The starting design is an antibody Fv that sits across a helix and its neighbouring loops on a bacterial molybdopterin synthase sulfur carrier subunit. Nothing here is measured: the structures are computed, and each binding change is a prediction from the modelled interface.

Target: MRVRLRFFAALRERMGARAERSVEPGTTVGALWRALVAERPELAATRVRFAVNETYVEPSHRLADGDEVAFFPPVSGGA

Starting heavy (HC) and light (LC) variable domains, each numbered sequentially: VH: QVQLQESGPGLVAPSQSLSITCTVSGFSLTSAHINWVRQPPGKGLEWLGMIYKKGNTFYNSALKSRLSISKDNSKSQVFLKMNSLHTDDTARYYCARGGNDPMGYWGQGTTVTVSS VL: DIVLTQSPASLSASVGETVTITCRASGNIDSYLAWYQQKQGKSPQLLVYYAKLLADGVPSRFSGSGSGTQYSLKINSLQPDDFGSYYCQHEGPTIYTFGGGTKLEIK

A model of the two together, with the target as the first chain:
């Protein structure tokens, strides 16, 4: 299945604003991020939060075909 | 049916190299990643490293200068090599498959004794 | 690297009791924490990942909780088959780390 990726803030500068990716059915958003880090280990220093179709999700969220997955740093201050 | 099985030398001398093979079945190495974990007798678990489905490898920071992980997708085999063995490397060595989970399926492990 | 400190190192409990094992991380691990059970002479088995998601086939009397640096595994209604060692594990972006373990003995 295919998903669309969006990168924000410092991630946007490194990864570009958008990309597309094929993933196995049932892949979680956390597993997707780990696969990206495995290919580009410089990303390991970046904490990220996830949104799928403009809704914040936990790393355990399972992806569906055509989902838009956004990656961005956590809100400043962690509050 | 997912299965993993480790095969190793049993007994190895200090300063030599260790080679262990993990043979998998019920899944393809192109769709999963494989971890190596060891456990010294009477002690806890220690993660050694992993090989991703695309071949990227990552290692325990303290051991990485001595470790090498590789695989042969067509033979369904993953290989662990550890150089410059010490008696402290005596342990049961496991391979484990991850996916969405970190290590959901484990082999039975193989015992390696490092002794002269 | 993240260091995980488990407590207690060992405990004894009776069948039917509820126990809680804790895992403290040296830094925020954002719920990237798993729990494993290892019975004597056996391979480890995954119980929980992402801090609170039960692995397939794990009874609902096991539960994980916590966030940030503090995590717990709770076992309701202990069964004789639950004794053994329990390990927490941080699923880092490129490296994994295990806690030191907790031995659960049934009394």

HC Tyr52 and Phe58 lie along the helix, while HC Asn100 holds the loop before it. LC Tyr32 and Tyr50 rest on target Pro59. Salt bridges join LC Glu91 to target Arg34, LC Asp30 to target Arg47, and HC Lys54 to target Glu39. Each variant is built on and compared with the best design so far, the incumbent.

## Variant 1: HC 100

Aspartate in place of HC Asn100 is predicted to disfavor binding strongly. The asparagine, in CDR-H3, hydrogen-bonds to the target's Thr28 side chain and the backbone of Gly26 and Thr28. Aspartate has a similar shape but trades the amide donor for a charge, which may explain why no reliable pose emerges.

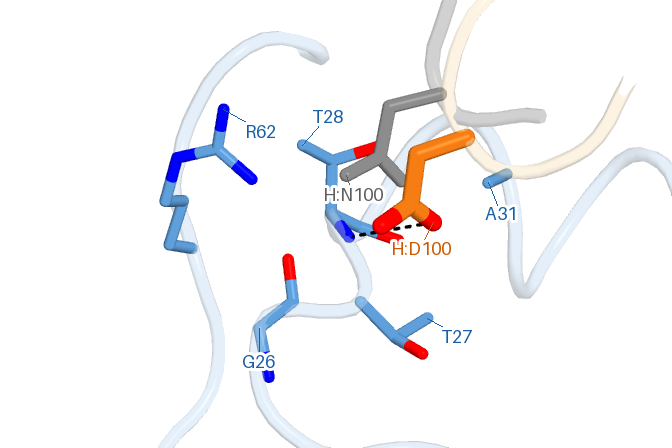
Aspartate (orange) in place of HC Asn100 (gray), with target residues including Gly26, Thr27 and Thr28 in blue. Throughout, dashed lines are the polar contacts of just the one model drawn; the discussion ignores those that don't recur across predictions.

## Variant 2: HC 100 and LC 93

With arginine in place of HC Asn100 and leucine in place of LC Pro93, modelled binding is severely impaired. The asparagine holds the target loop and the proline touches target Ala44; without them, the antibody's placement is uncertain. Their separate effects cannot be read here.

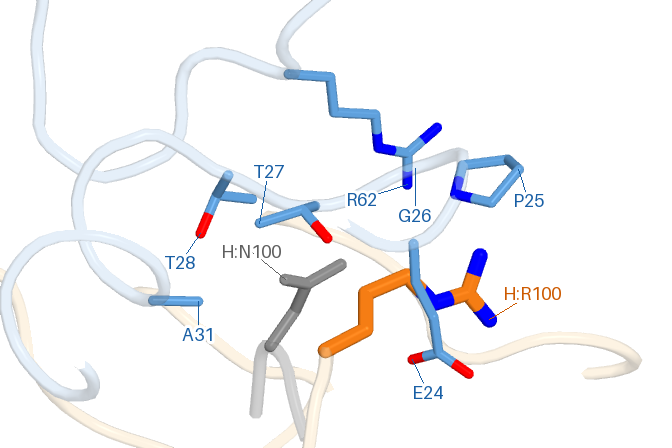
Arginine in place of HC Asn100, with target Glu24 through Thr28.

## Variant 3: LC 53

With aspartate in place of LC Leu53, predicted affinity holds about steady. The leucine only grazes target Ser60, whereas aspartate hydrogen-bonds to it. Such a peripheral bond may be worth little more than one to water. Leucine stays.

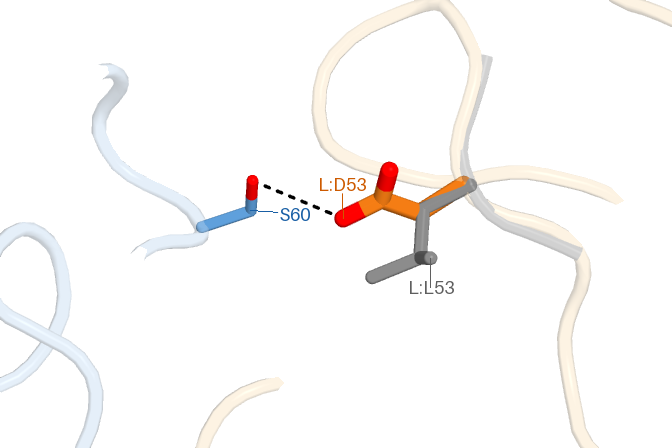
Aspartate in place of LC Leu53, with target Ser60.

## Variant 4: LC 91

Methionine in place of LC Glu91 favors predicted binding, and this variant becomes the incumbent. The glutamate's packing and salt bridge with target Arg34 give way to a hydrogen bond from the methionine backbone, while LC Tyr50 loses its bond to target Thr28. These contacts do not readily explain the gain; perhaps stripping water from the carboxylate costs more than the ion pair returns.

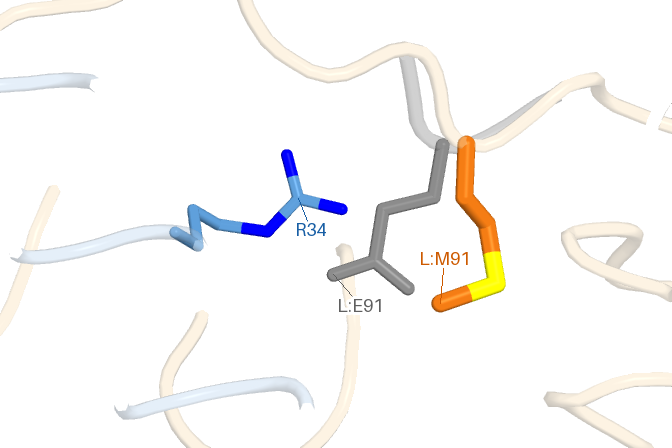
Methionine in place of LC Glu91, with target Arg34.

## Variant 5: LC 96

The variant with arginine in place of LC Tyr96 is impaired in predicted binding. In the incumbent, the tyrosine leans on target Arg34 and hydrogen-bonds to it. Arginine instead brings two positive charges together, and the likely repulsion seems to outweigh the return of LC Tyr50's bond to target Thr28.

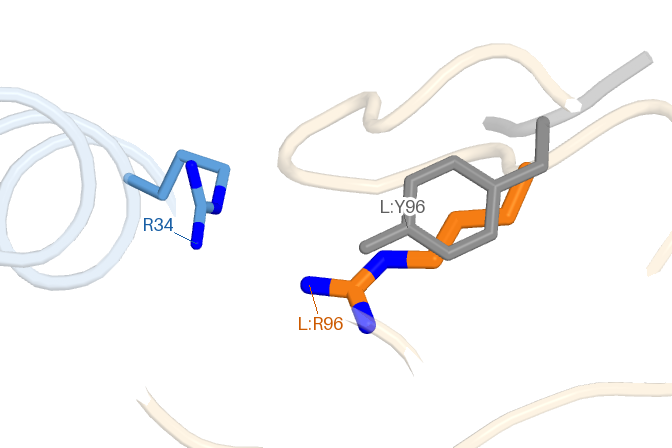
Arginine in place of LC Tyr96, with target Arg34.

## Variant 6: LC 32

With isoleucine in place of LC Tyr32, computed affinity declines sharply. The tyrosine covers target Pro59, and a branched side chain probably cannot offer proline the flat face an aromatic ring does. No dependable pose remains to check this against.

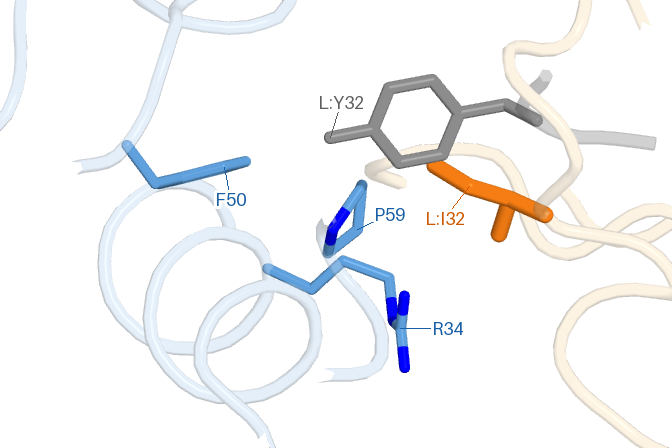
Isoleucine in place of LC Tyr32, with target Arg34, Phe50 and Pro59.

## Variant 7: LC 93

Applied to the incumbent, phenylalanine in place of LC Pro93 favors modelled binding and is carried forward. Proline touches target Val37 and Ala44; the larger ring reaches from CDR-L3 to Trp33, Arg34 and Val37, plausibly burying more of the helix's nonpolar surface. HC Ser31 also comes to rest against target Glu24.

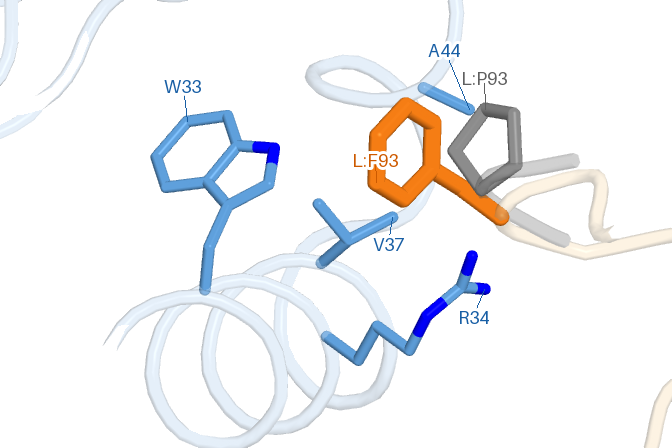
Phenylalanine in place of LC Pro93, with target Trp33, Arg34, Val37 and Ala44.

## Variant 8: HC 100 and LC 92

With histidine in place of HC Asn100 and aspartate in place of LC Gly92, predicted binding is badly impaired. The changes put at risk both the asparagine's loop contacts and the glycine's backbone hydrogen bond to target Arg34. Either could be responsible, and the resulting pose is too uncertain to interpret.

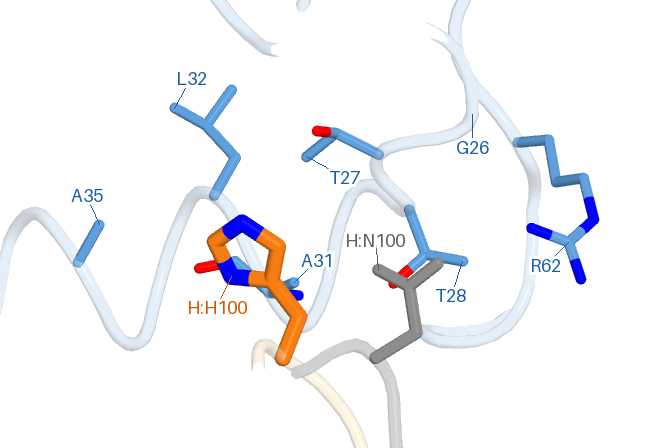
Histidine in place of HC Asn100, overlaid on the incumbent's pose, with target Gly26, Thr27 and Thr28.

## Variant 9: HC 31

With leucine in place of HC Ser31, expected affinity falls steeply. Serine sits against target Glu24, but leucine finds no lasting partner. HC Asn100 also lets go of target Thr28 and bonds to Thr27, so the damage may be largely indirect.

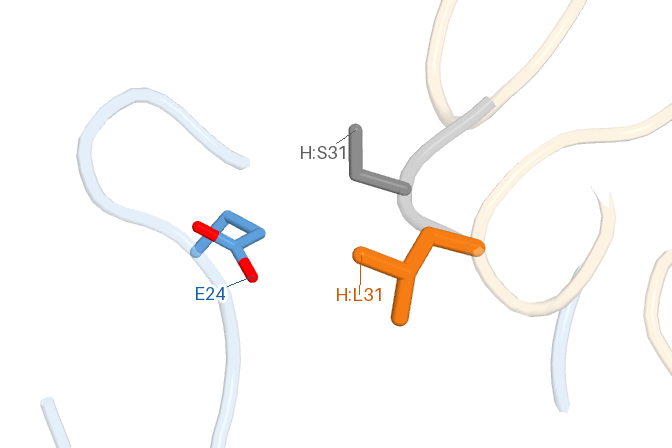
Leucine in place of HC Ser31, with target Glu24.

## Variant 10: HC 100

Aspartate in place of HC Asn100, now alongside LC Met91 and Phe93, strongly disfavors predicted binding. This time the pose is interpretable: aspartate touches target Ala31 and keeps none of the bonds to Gly26 or Thr28. That fits a need for the amide, and a new bond from LC Tyr49 to target Arg62 does not compensate.

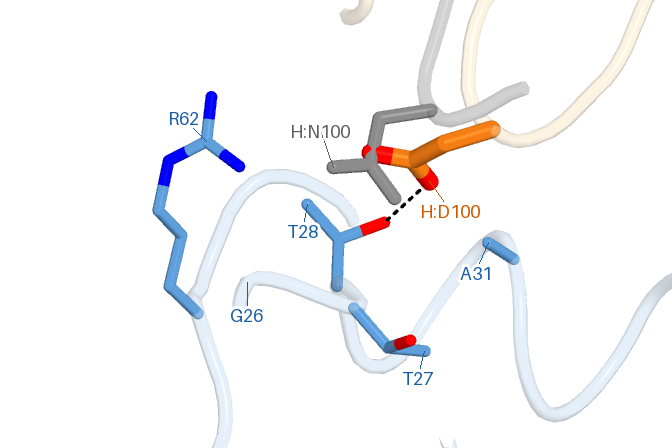
Aspartate in place of HC Asn100, with target Gly26 through Thr28, Ala31 and Arg62.

## Variant 11: LC 93

The variant with glutamate in place of LC Phe93 is greatly impaired in modelled binding. A carboxylate is probably a poor substitute for a ring lying against target Trp33, Arg34 and Val37, despite the arginine's positive charge. The antibody no longer docks convincingly.

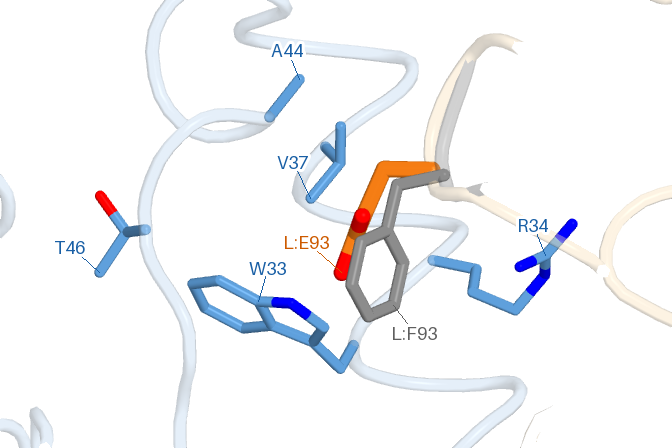
Glutamate in place of LC Phe93, with target Trp33, Arg34 and Val37.

## Variant 12: HC 31 and HC 52

With lysine in place of HC Ser31 and isoleucine in place of HC Tyr52, predicted affinity declines sharply. Lysine gains a salt bridge to target Glu24, but isoleucine keeps only the contact with Ala38, giving up the tyrosine's packing and hydrogen bond at Ala35. HC Asn56, LC Met91 and LC Gly92 also lose their bonds to the helix. These losses apparently outweigh the ion pair, though neither substitution is isolated.

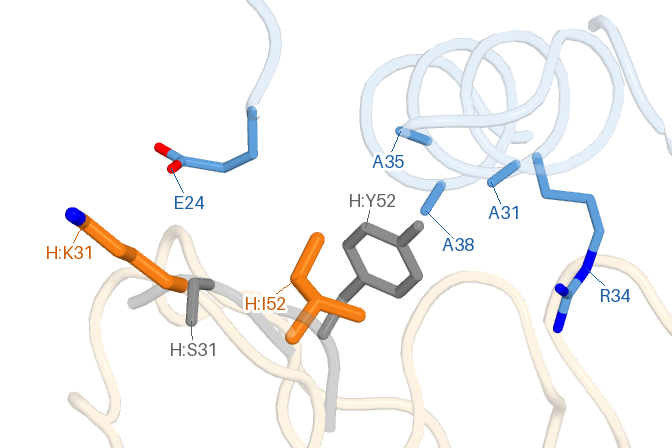
Lysine in place of HC Ser31 and isoleucine in place of HC Tyr52, with target Glu24, Arg34, Ala35 and Ala38.

## Variant 13: LC 50

Aspartate in place of LC Tyr50 is computed to disfavor binding heavily. The tyrosine lies over target Pro59 and Ser60, a surface that a short, charged side chain is unlikely to cover. The variant has no trustworthy pose.

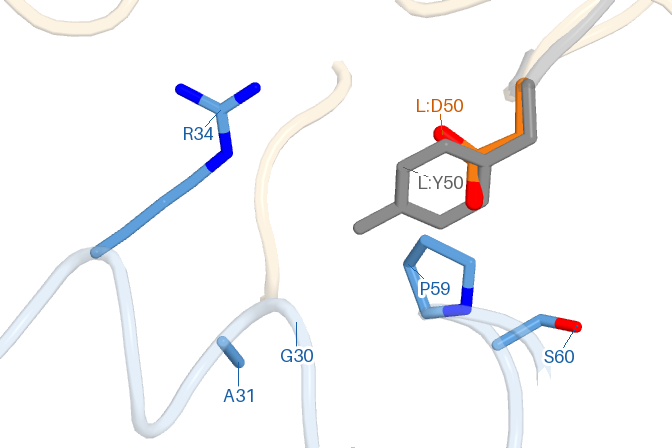
Aspartate in place of LC Tyr50, overlaid on the incumbent's pose, with target Pro59 and Ser60.

## Variant 14: HC 33 and LC 96

With tyrosine in place of HC His33 and alanine in place of LC Tyr96, predicted binding is improved, and both are kept. The histidine has no stable target contact, whereas the new tyrosine lies against target Arg34 and hydrogen-bonds to it. HC Tyr52 gains a bond to the same arginine. LC Tyr96 by now only brushes it, and alanine makes no consistent contact. The smaller residue may make room for the new ring, but the gain belongs to the pair.

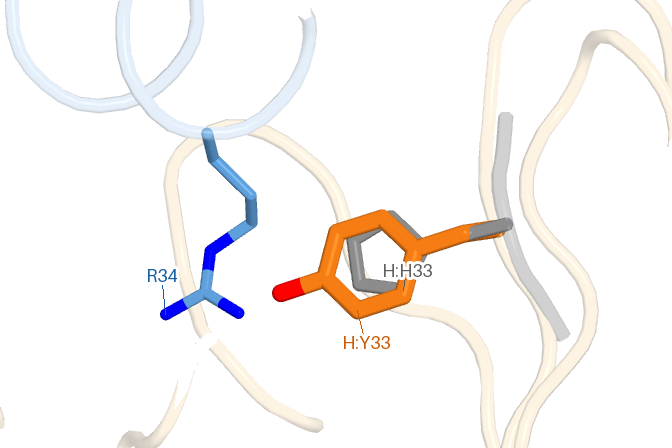
Tyrosine in place of HC His33, with target Arg34.

## Variant 15: HC 33 and HC 56

With phenylalanine in place of HC Tyr33 and leucine in place of HC Asn56, modelled affinity drops steeply. Phenylalanine still touches target Arg34 but has no hydroxyl to bond with it. Leucine rests on target Ala38, whose backbone the asparagine hydrogen-bonds to. The lost polar contacts are the likely cause, in unknown proportions.

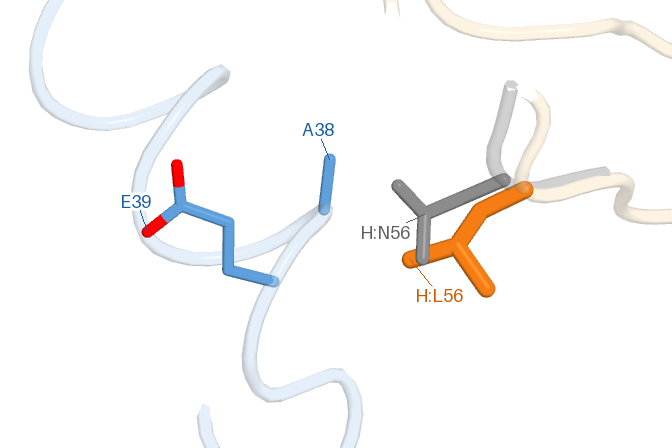
Leucine in place of HC Asn56, with target Ala38 and Glu39.

## Variant 16: HC 100

Tryptophan in place of HC Asn100 strongly disfavors predicted binding. The indole lies against target Glu24, Thr27 and Ala31 without replacing the bonds to Gly26 and Thr28. The antibody shifts, presumably to accommodate the bulk, and HC Tyr52 comes away from target Arg34.

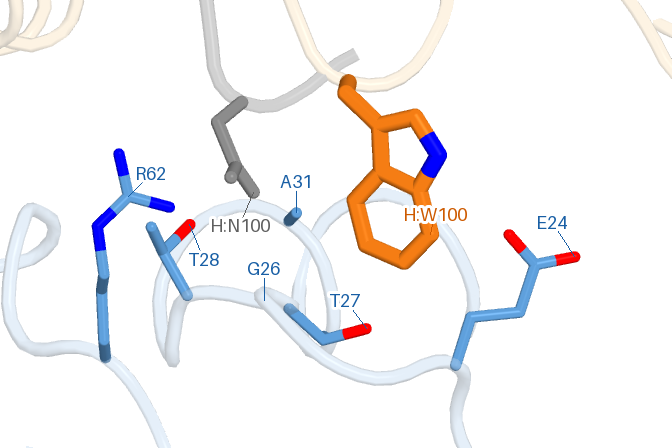
Tryptophan in place of HC Asn100, with target Glu24, Gly26 through Thr28 and Ala31.

## What the target wants

The best design is variant 14, predicted to bind far better than the start. It carries HC Tyr33 with LC Met91, Phe93 and Ala96.

Final sequences: VH: QVQLQESGPGLVAPSQSLSITCTVSGFSLTSAYINWVRQPPGKGLEWLGMIYKKGNTFYNSALKSRLSISKDNSKSQVFLKMNSLHTDDTARYYCARGGNDPMGYWGQGTTVTVSS VL: DIVLTQSPASLSASVGETVTITCRASGNIDSYLAWYQQKQGKSPQLLVYYAKLLADGVPSRFSGSGSGTQYSLKINSLQPDDFGSYYCQHMGFTIATFGGGTKLEIK

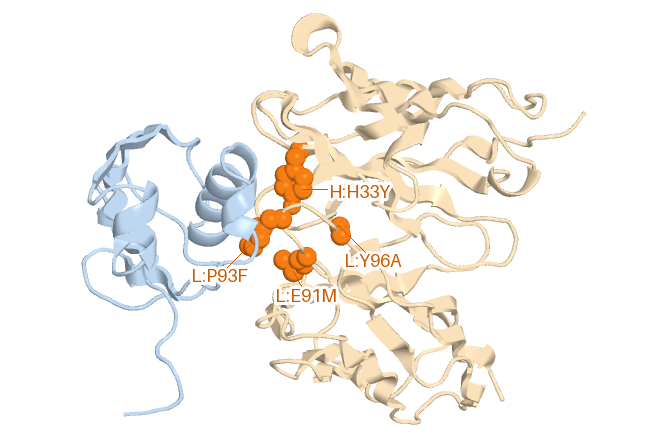
The final complex, with the target pale blue, the binder pale orange and the side chains that differ from the start as orange spheres.

The predictions favor surrounding target Arg34 with neutral partners: tyrosines at HC 33 and 52, and the backbone of LC Met91 and Gly92. Methionine does better than the salt-bridging glutamate at LC 91, and alanine suits LC 96 when paired with HC Tyr33. They also favor aromatic rings at LC 93, against target Trp33 and Val37, and at LC 50 and 32 near target Pro59, although LC Tyr32 no longer touches that proline in the final model.

The target's Gly26 to Thr28 loop appears to want the compact amide of HC Asn100, since every variant replacing it fares far worse. Serine at HC 31 is also worth keeping, as is asparagine at HC 56, though the evidence at HC 33, 52 and 56 comes only from paired changes.

The predictions argue against a positive charge beside target Arg34, acids in place of the packing rings, and nonpolar contacts gained at the expense of hydrogen bonds. An added polar contact at the rim is no assurance of a better design.